# Substitutions in a nanobody against phosphoserine phosphatase

The target is phosphoserine phosphatase from *Methanosarcina siciliae*.

Target sequence: MRNIELASQLVAAQAEKNEIKNSLKTDSGNQEIILKKIEKMTNTINEKSEAVDSIPEGLTATEVAVVRIARQDEIERIKLEKQRLRDLLGVE

Starting nanobody, numbered sequentially: EVQLVESGGGVVQPGGSLRLSCAASGSTFSTSIMAWYRQAPGKQRELVALIIPSGRIESADSVKGRFTISRVNAKDTVYLQMNSLRPEDTALYYCYMLDIGTPTLPKYWGQGTLVTVSS

Backbone model:
Amino acid sequence: MRNIELASQLVAAQAEKNEIKNSLKTDSGNQEIILKKIEKMTNTINEKSEAVDSIPEGLTATEVAVVRIARQDEIERIKLEKQRLRDLLGVE
Amino acid sequence: EVQLVESGGGVVQPGGSLRLSCAASGSTFSTSIMAWYRQAPGKQRELVALIIPSGRIESADSVKGRFTISRVNAKDTVYLQMNSLRPEDTALYYCYMLDIGTPTLPKYWGQGTLVTVSS
Repeated sequence: MRNIELASQLVAAQAEKNEIKNSLKTDSGNQEIILKKIEKMTNTINEKSEAVDSIPEGLTATEVAVVRIARQDEIERIKLEKQRLRDLLGVE
Repeated sequence: EVQLVESGGGVVQPGGSLRLSCAASGSTFSTSIMAWYRQAPGKQRELVALIIPSGRIESADSVKGRFTISRVNAKDTVYLQMNSLRPEDTALYYCYMLDIGTPTLPKYWGQGTLVTVSS
């Protein structure tokens, strides 16, 4: 009786594992869309990071300071959303 | 073109309240620093309050605790709630936009709305 029950549990576990594998295969298009979004966000982060200190003349010292803060806040928000998407996909 | 239209100014007694609104037209509001400036007769224009795209604010010491800046990006609108108004708050109040989404940092000014605090 124990061997028959154990064999049945192994068959059920294998079937469930196969269903999970098949679900991941059908989601490959969604994964590719998310990966392309992550790549675009990486490029945006790099472009904005290079521009943080690119400030034309004619701003007051206060304006310069808040522009730098606002640009850094935007970059950090994008980095956090990028990490959220990487976590969703299980990548580092 | 970006246009800024202020409203909500008027005459109020000391201790009263007003709420200023500034509606922006154009595509740059959500990536912009928004601010209120004021200019009293014979004085230089001064910053009252600002709010950056993330919602972080700064206010002049003279209005802290009395004035509150806020923004609603879905409406392209910035507000200034002015409480406990004093005669020295009498000024022309200007809406200001600084677009940080554009590398040249374009600036825009409204035409102003008058606030008079008088007994």

All structures here, and all gains, losses and ties, are computed rather than measured.

## L98F

The binder's Leu98, in CDR3, rests against the target's Val67. How does L98F fare against the starting design, our first reference? It is predicted to fare far worse. No reliable bound structure emerges, perhaps because the larger ring is hard to fit here.

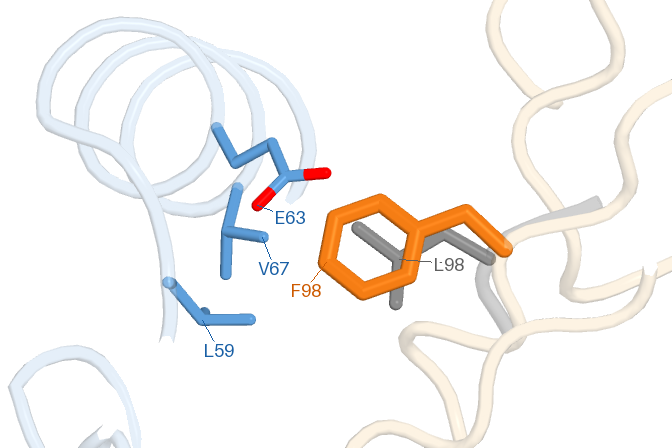
L98F near target Leu59, Glu63 and Val67, with the old side chain gray, the new one orange and target residues blue. Each close-up shows one of several predicted models, with close polar atoms joined by dashes; the description keeps to bonds found in a majority of the models.

## I52T

Ile52, in CDR2, touches the target's Ala70. Which binds more strongly, I52T or the reference? They look equivalent in the prediction, so the reference stays. Threonine still reaches Ala70, which may be enough, although binder Lys107 loses its salt bridge to target Glu63.

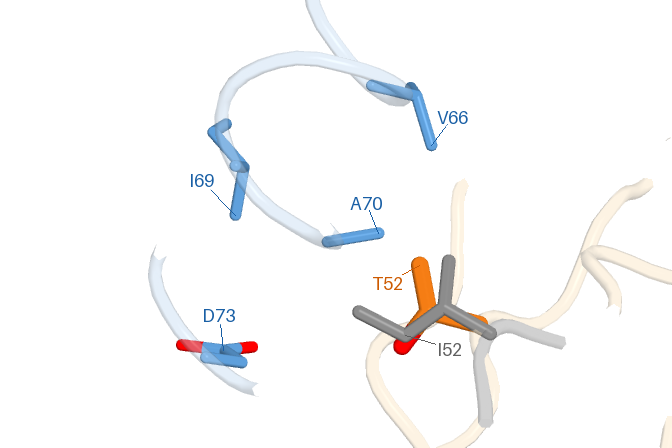
I52T beside target Val66, Ile69, Ala70 and Asp73.

## I52D, E58F, T104R and L105A

Binder Ile52 meets target Ala70, Glu58 has no steady partner, Thr104 grazes target Pro56, and Leu105 lies against target Ile55, Pro56 and Val67. Does replacing all four affect binding? Yes, predicted binding is much weaker, with no dependable placement. New charges or lost packing could be responsible.

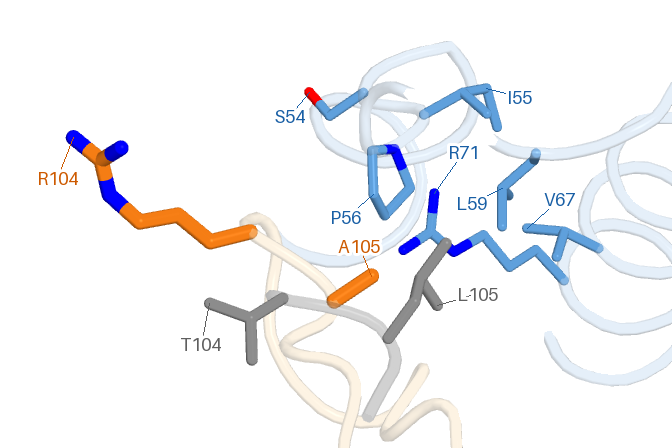
L105A and T104R near target Ile55, Pro56 and Val67.

## I52D

What should I52D alone, at the contact with target Ala70, do to engagement? Expect it to be far weaker. The binder again finds no convincing position. Since threonine is tolerated, the likely problem is burying a negative charge against a nonpolar patch near target Asp73.

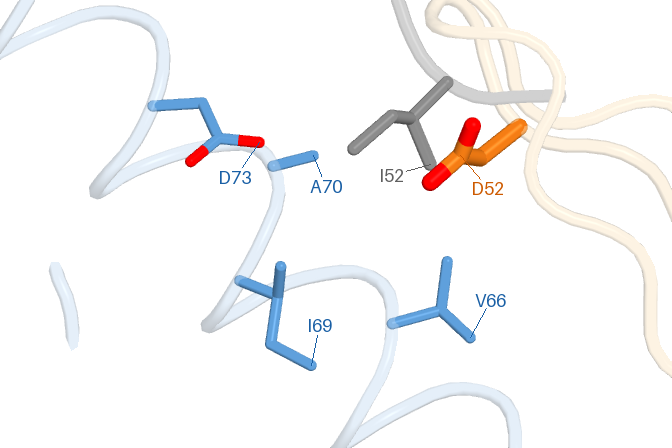
I52D beside target Val66, Ile69, Ala70 and Asp73.

## L105I

Leu105, in CDR3, covers target Ile55, Pro56 and Val67. How does L105I compare with the reference? It fares better in the prediction and becomes the new reference. Isoleucine trades target Ile55 for Leu59 and keeps the other partners, suggesting that its branching suits this hydrophobic patch.

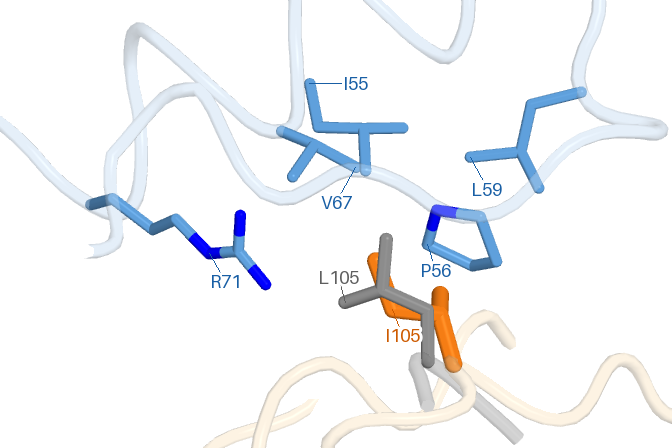
L105I among target Ile55, Pro56, Leu59 and Val67.

## E58F

Glu58, in CDR2, makes no lasting contact with the target. Which binds more strongly, E58F or the reference? The mutant is predicted to be stronger and is carried forward. Its ring reaches target Ile69, probably extending the buried hydrophobic surface.

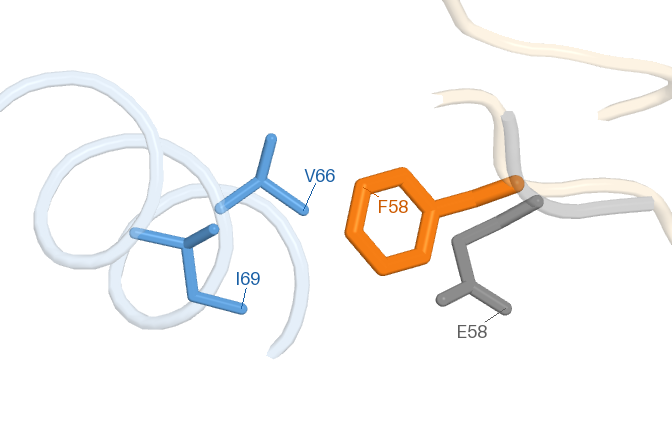
E58F beside target Val66 and Ile69.

## I33S, P53N, R56F and T104I

Ile33, in CDR1, sits on target Val66, Val67 and Ala70. Binder Arg56 touches target Ile69 and forms a salt bridge with Asp73, while binder Pro53 and Thr104 only brush the target. Do these substitutions change anything? Yes, they greatly weaken predicted binding.

Ser33 hardly reaches Val66, Phe56 keeps Ile69 without the salt bridge, and binder Phe58 loses Ile69. Any of these losses could contribute.

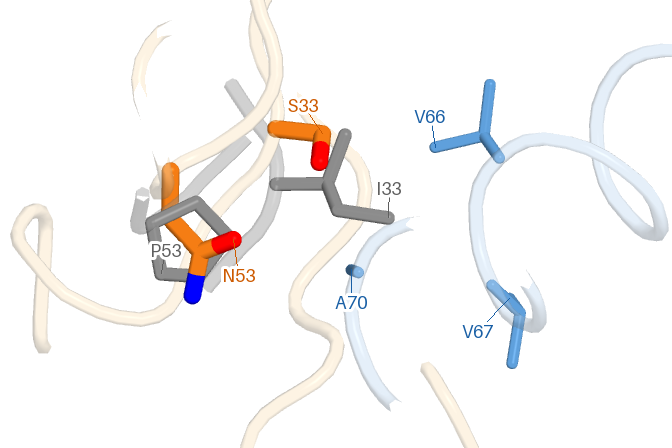
I33S and P53N near target Val66, Val67 and Ala70.

## M34L, L98F, T104V and I105F

Binder Leu98 now touches target Glu63, and Ile105 meets target Pro56, Leu59 and Val67. Met34 has no steady partner, and Thr104 skims Pro56. What follows from changing all four? Engagement is expected to weaken.

Both new rings contact target Leu59 and Val67, but binder Ile33, Tyr96 and Ile100 lose some packing. The added bulk may displace its neighbors, though no single substitution can be blamed.

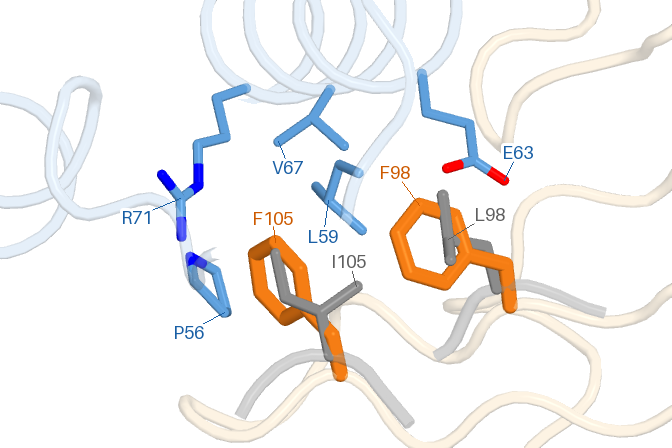
I105F and L98F near target Pro56, Leu59, Glu63 and Val67.

## Y96K

Tyr96, in CDR3, leans on target Glu63 and hydrogen bonds to it. How does Y96K fare? About equally, by prediction, so it is not kept. Lysine forms a salt bridge with Glu63, and binder Tyr37 adds a hydrogen bond there, plausibly making up for the lost tyrosine contacts.

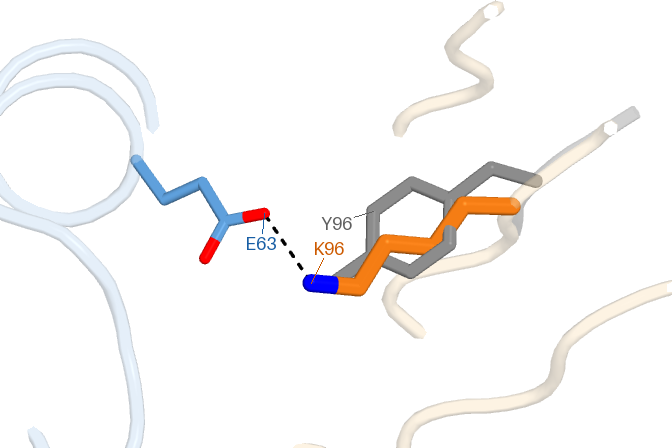
Y96K beside target Glu63.

## I52T, S54Y, Y96K and K107R

In the binder, Ile52 touches target Ile69 and Ala70, while Ser54, Tyr96 and Lys107 hydrogen bond to the target's Asp73, Glu63 and Gly58 backbone, respectively. Does this mutant or the reference bind more strongly? The mutant comes out ahead in the prediction and becomes the reference.

Tyr54 reaches target Glu74 and Arg77, Lys96 pairs with Glu63, Thr52 keeps Ala70, and Arg107 rests on target Leu59. The binder's framework joins in, with Tyr37 bonding to Glu63 and Leu47 touching target Thr62. The broader footprint may explain the gain. I52T and Y96K are each neutral alone, but that does not establish which change helps here.

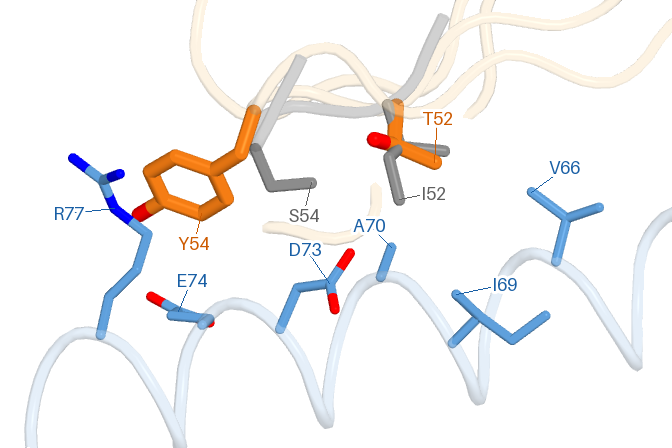
I52T and S54Y near target Ala70, Asp73, Glu74 and Arg77.

## Y54W

Tyr54, in CDR2, lies against target Glu74 and Arg77. Does Y54W do anything to binding? Not really: it is predicted to be neutral, and tyrosine stays. Tryptophan keeps both partners and adds target Ala70, with no evident benefit.

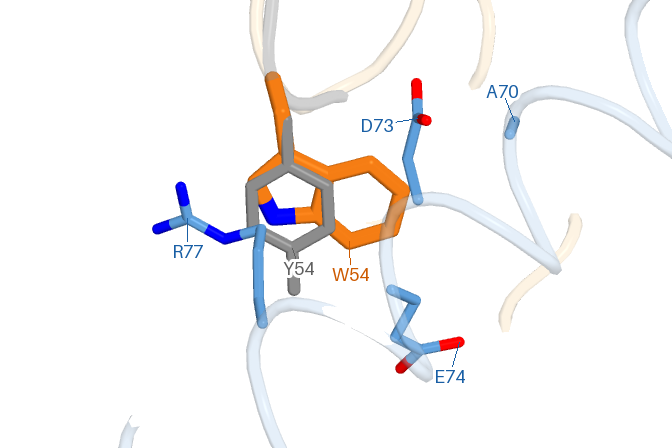
Y54W beside target Ala70, Asp73, Glu74 and Arg77.

## I105W

Binder Ile105 now contacts target Pro56 and Val67. What should I105W do to engagement? The prediction is a large drop. Tryptophan additionally reaches target Ile55, Leu59 and Arg71, while binder Leu98 loses target Glu63. The contacts alone do not explain the drop, though the large ring may strain the fit.

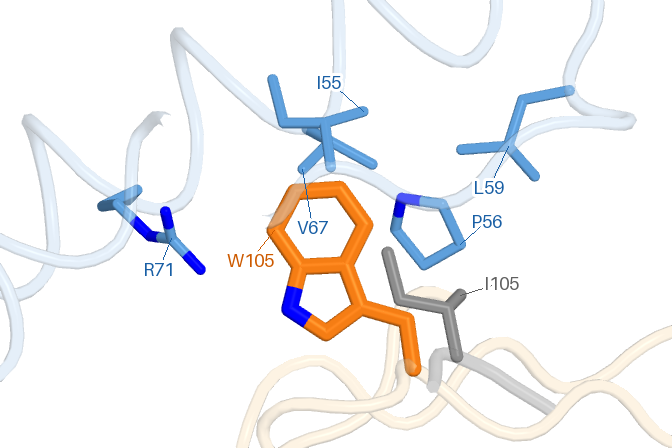
I105W among target Ile55, Pro56, Leu59, Val67 and Arg71.

## I33W, P53F, T104W and I105Q

Binder Ile33 and Ile105 together cover target Pro56, Val66, Val67 and Ala70, while Pro53 and Thr104 make only glancing contact. How does this mutant fare? Far worse, according to the prediction. No trustworthy complex emerges, possibly because three large rings crowd the interface while glutamine makes a hydrophobic contact polar.

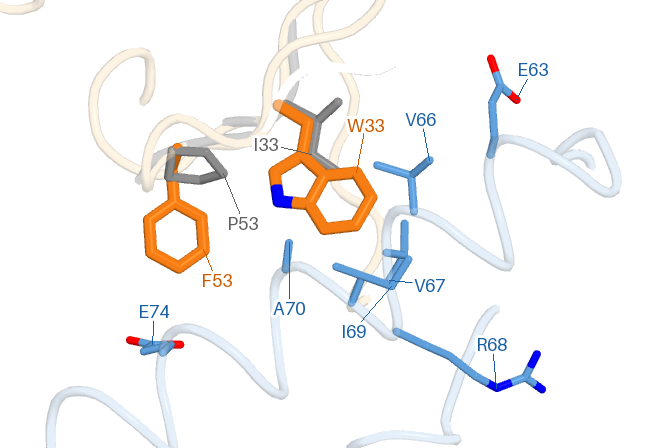
I33W and P53F, laid onto the reference's pose, near target Val66, Val67 and Ala70.

## I105T

I105T puts a smaller, polar side chain where isoleucine meets target Pro56 and Val67. Which version binds more strongly? The reference is predicted to. Threonine keeps Pro56 and hydrogen bonds to target Arg71, which apparently does not repay the loss of packing against Val67.

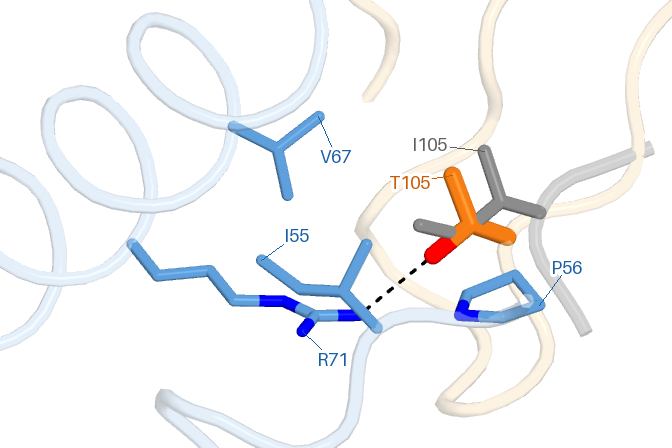
I105T near target Ile55, Pro56, Val67 and Arg71.

## I33V, Y54G, F58L and L98P

All four binder positions touch the target: Ile33 around Val67, Tyr54 at Glu74 and Arg77, Phe58 at Val66 and Ile69, and Leu98 at Leu59 and Glu63. Does replacing them matter? Yes, predicted binding falls sharply, leaving no credible bound arrangement. Smaller side chains probably remove packing, and proline may distort CDR3.

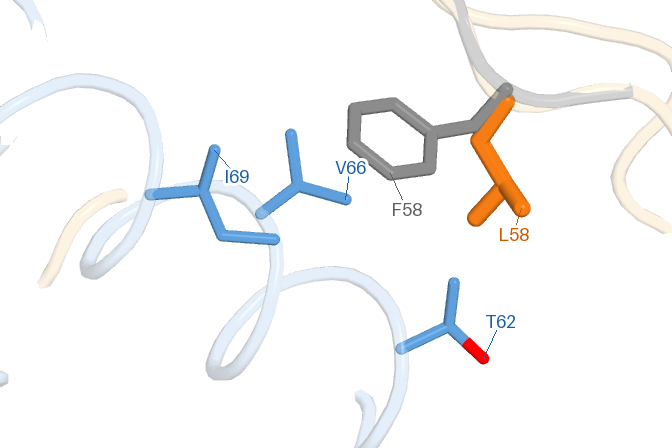
F58L, laid onto the reference's pose, near target Thr62, Val66 and Ile69.

## Y54N

Y54N removes the binder's ring from target Glu74 and Arg77. What is the likely consequence? Engagement is expected to stay about the same, and the reference stands. Asparagine touches target Asp73 instead, suggesting that this polar stretch accepts quite different partners.

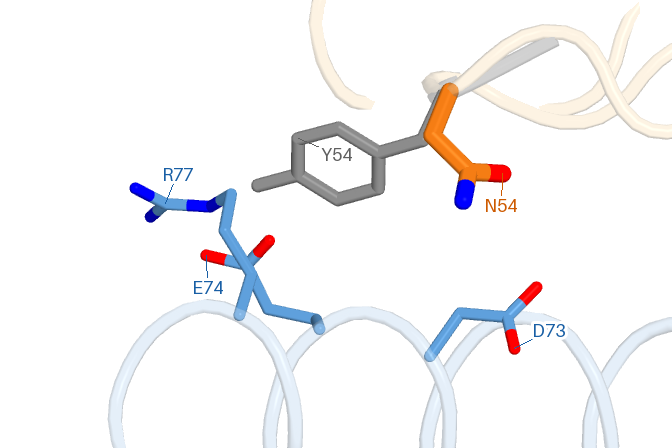
Y54N beside target Asp73, Glu74 and Arg77.

## I105E

I105E brings a negative charge to the binder's contact with target Pro56 and Val67. How does it fare? It is predicted to fare worse. Glutamate loses that packing and sits close to target Glu63, where the like charges probably repel.

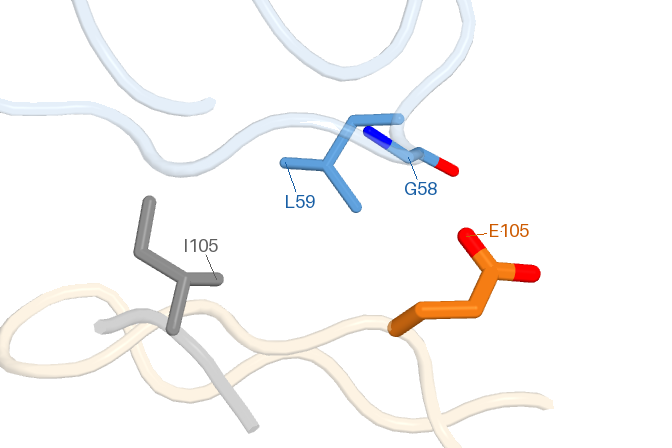
I105E near target Gly58 and Leu59, with the reference binder laid onto the new pose.

## What this target wants from a binder

The best design carries I52T, S54Y, E58F, Y96K, L105I and K107R. It is predicted to be far better than the start, with moderate confidence in its modelled interface.

Final sequence: EVQLVESGGGVVQPGGSLRLSCAASGSTFSTSIMAWYRQAPGKQRELVALITPYGRIFSADSVKGRFTISRVNAKDTVYLQMNSLRPEDTALYYCKMLDIGTPTIPRYWGQGTLVTVSS

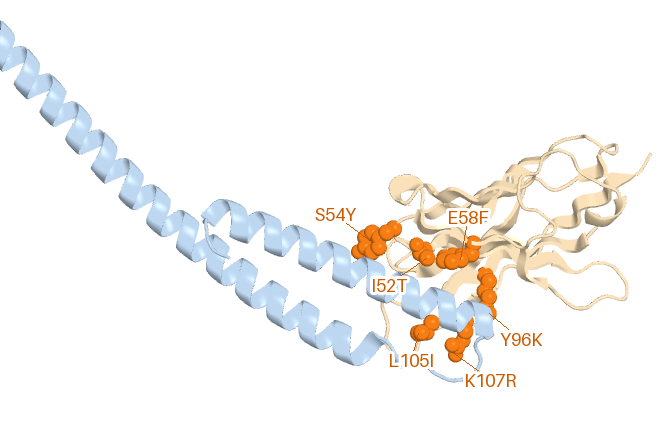
The final complex, with the target pale blue, the binder pale orange and side chains that differ from the start as orange spheres.

The predictions favor hydrophobic cover for the target's helical Val66, Val67, Ile69 and Ala70, supplied by binder Ile33, Leu50, Ile100 and a phenylalanine at 58. Beside the target loop containing Pro56 and Leu59, they favor medium-sized aliphatic side chains: leucine at binder position 98 and isoleucine at 105.

Around this core, the favored design meets the target's acids with complementary partners. Binder Arg56 pairs with target Asp73, and either tyrosine or lysine at binder position 96 serves target Glu63. Elsewhere in the binder, position 52 accepts isoleucine or threonine, and 54 accepts tyrosine, tryptophan or asparagine.

The predictions argue against acidic residues at 52 or 105, phenylalanine at 98, and tryptophan or threonine at 105. Every mutant that replaces Ile33 also does far worse, though always alongside other substitutions. Overall, they favor a side chain that fits its patch over one that simply touches more of the target.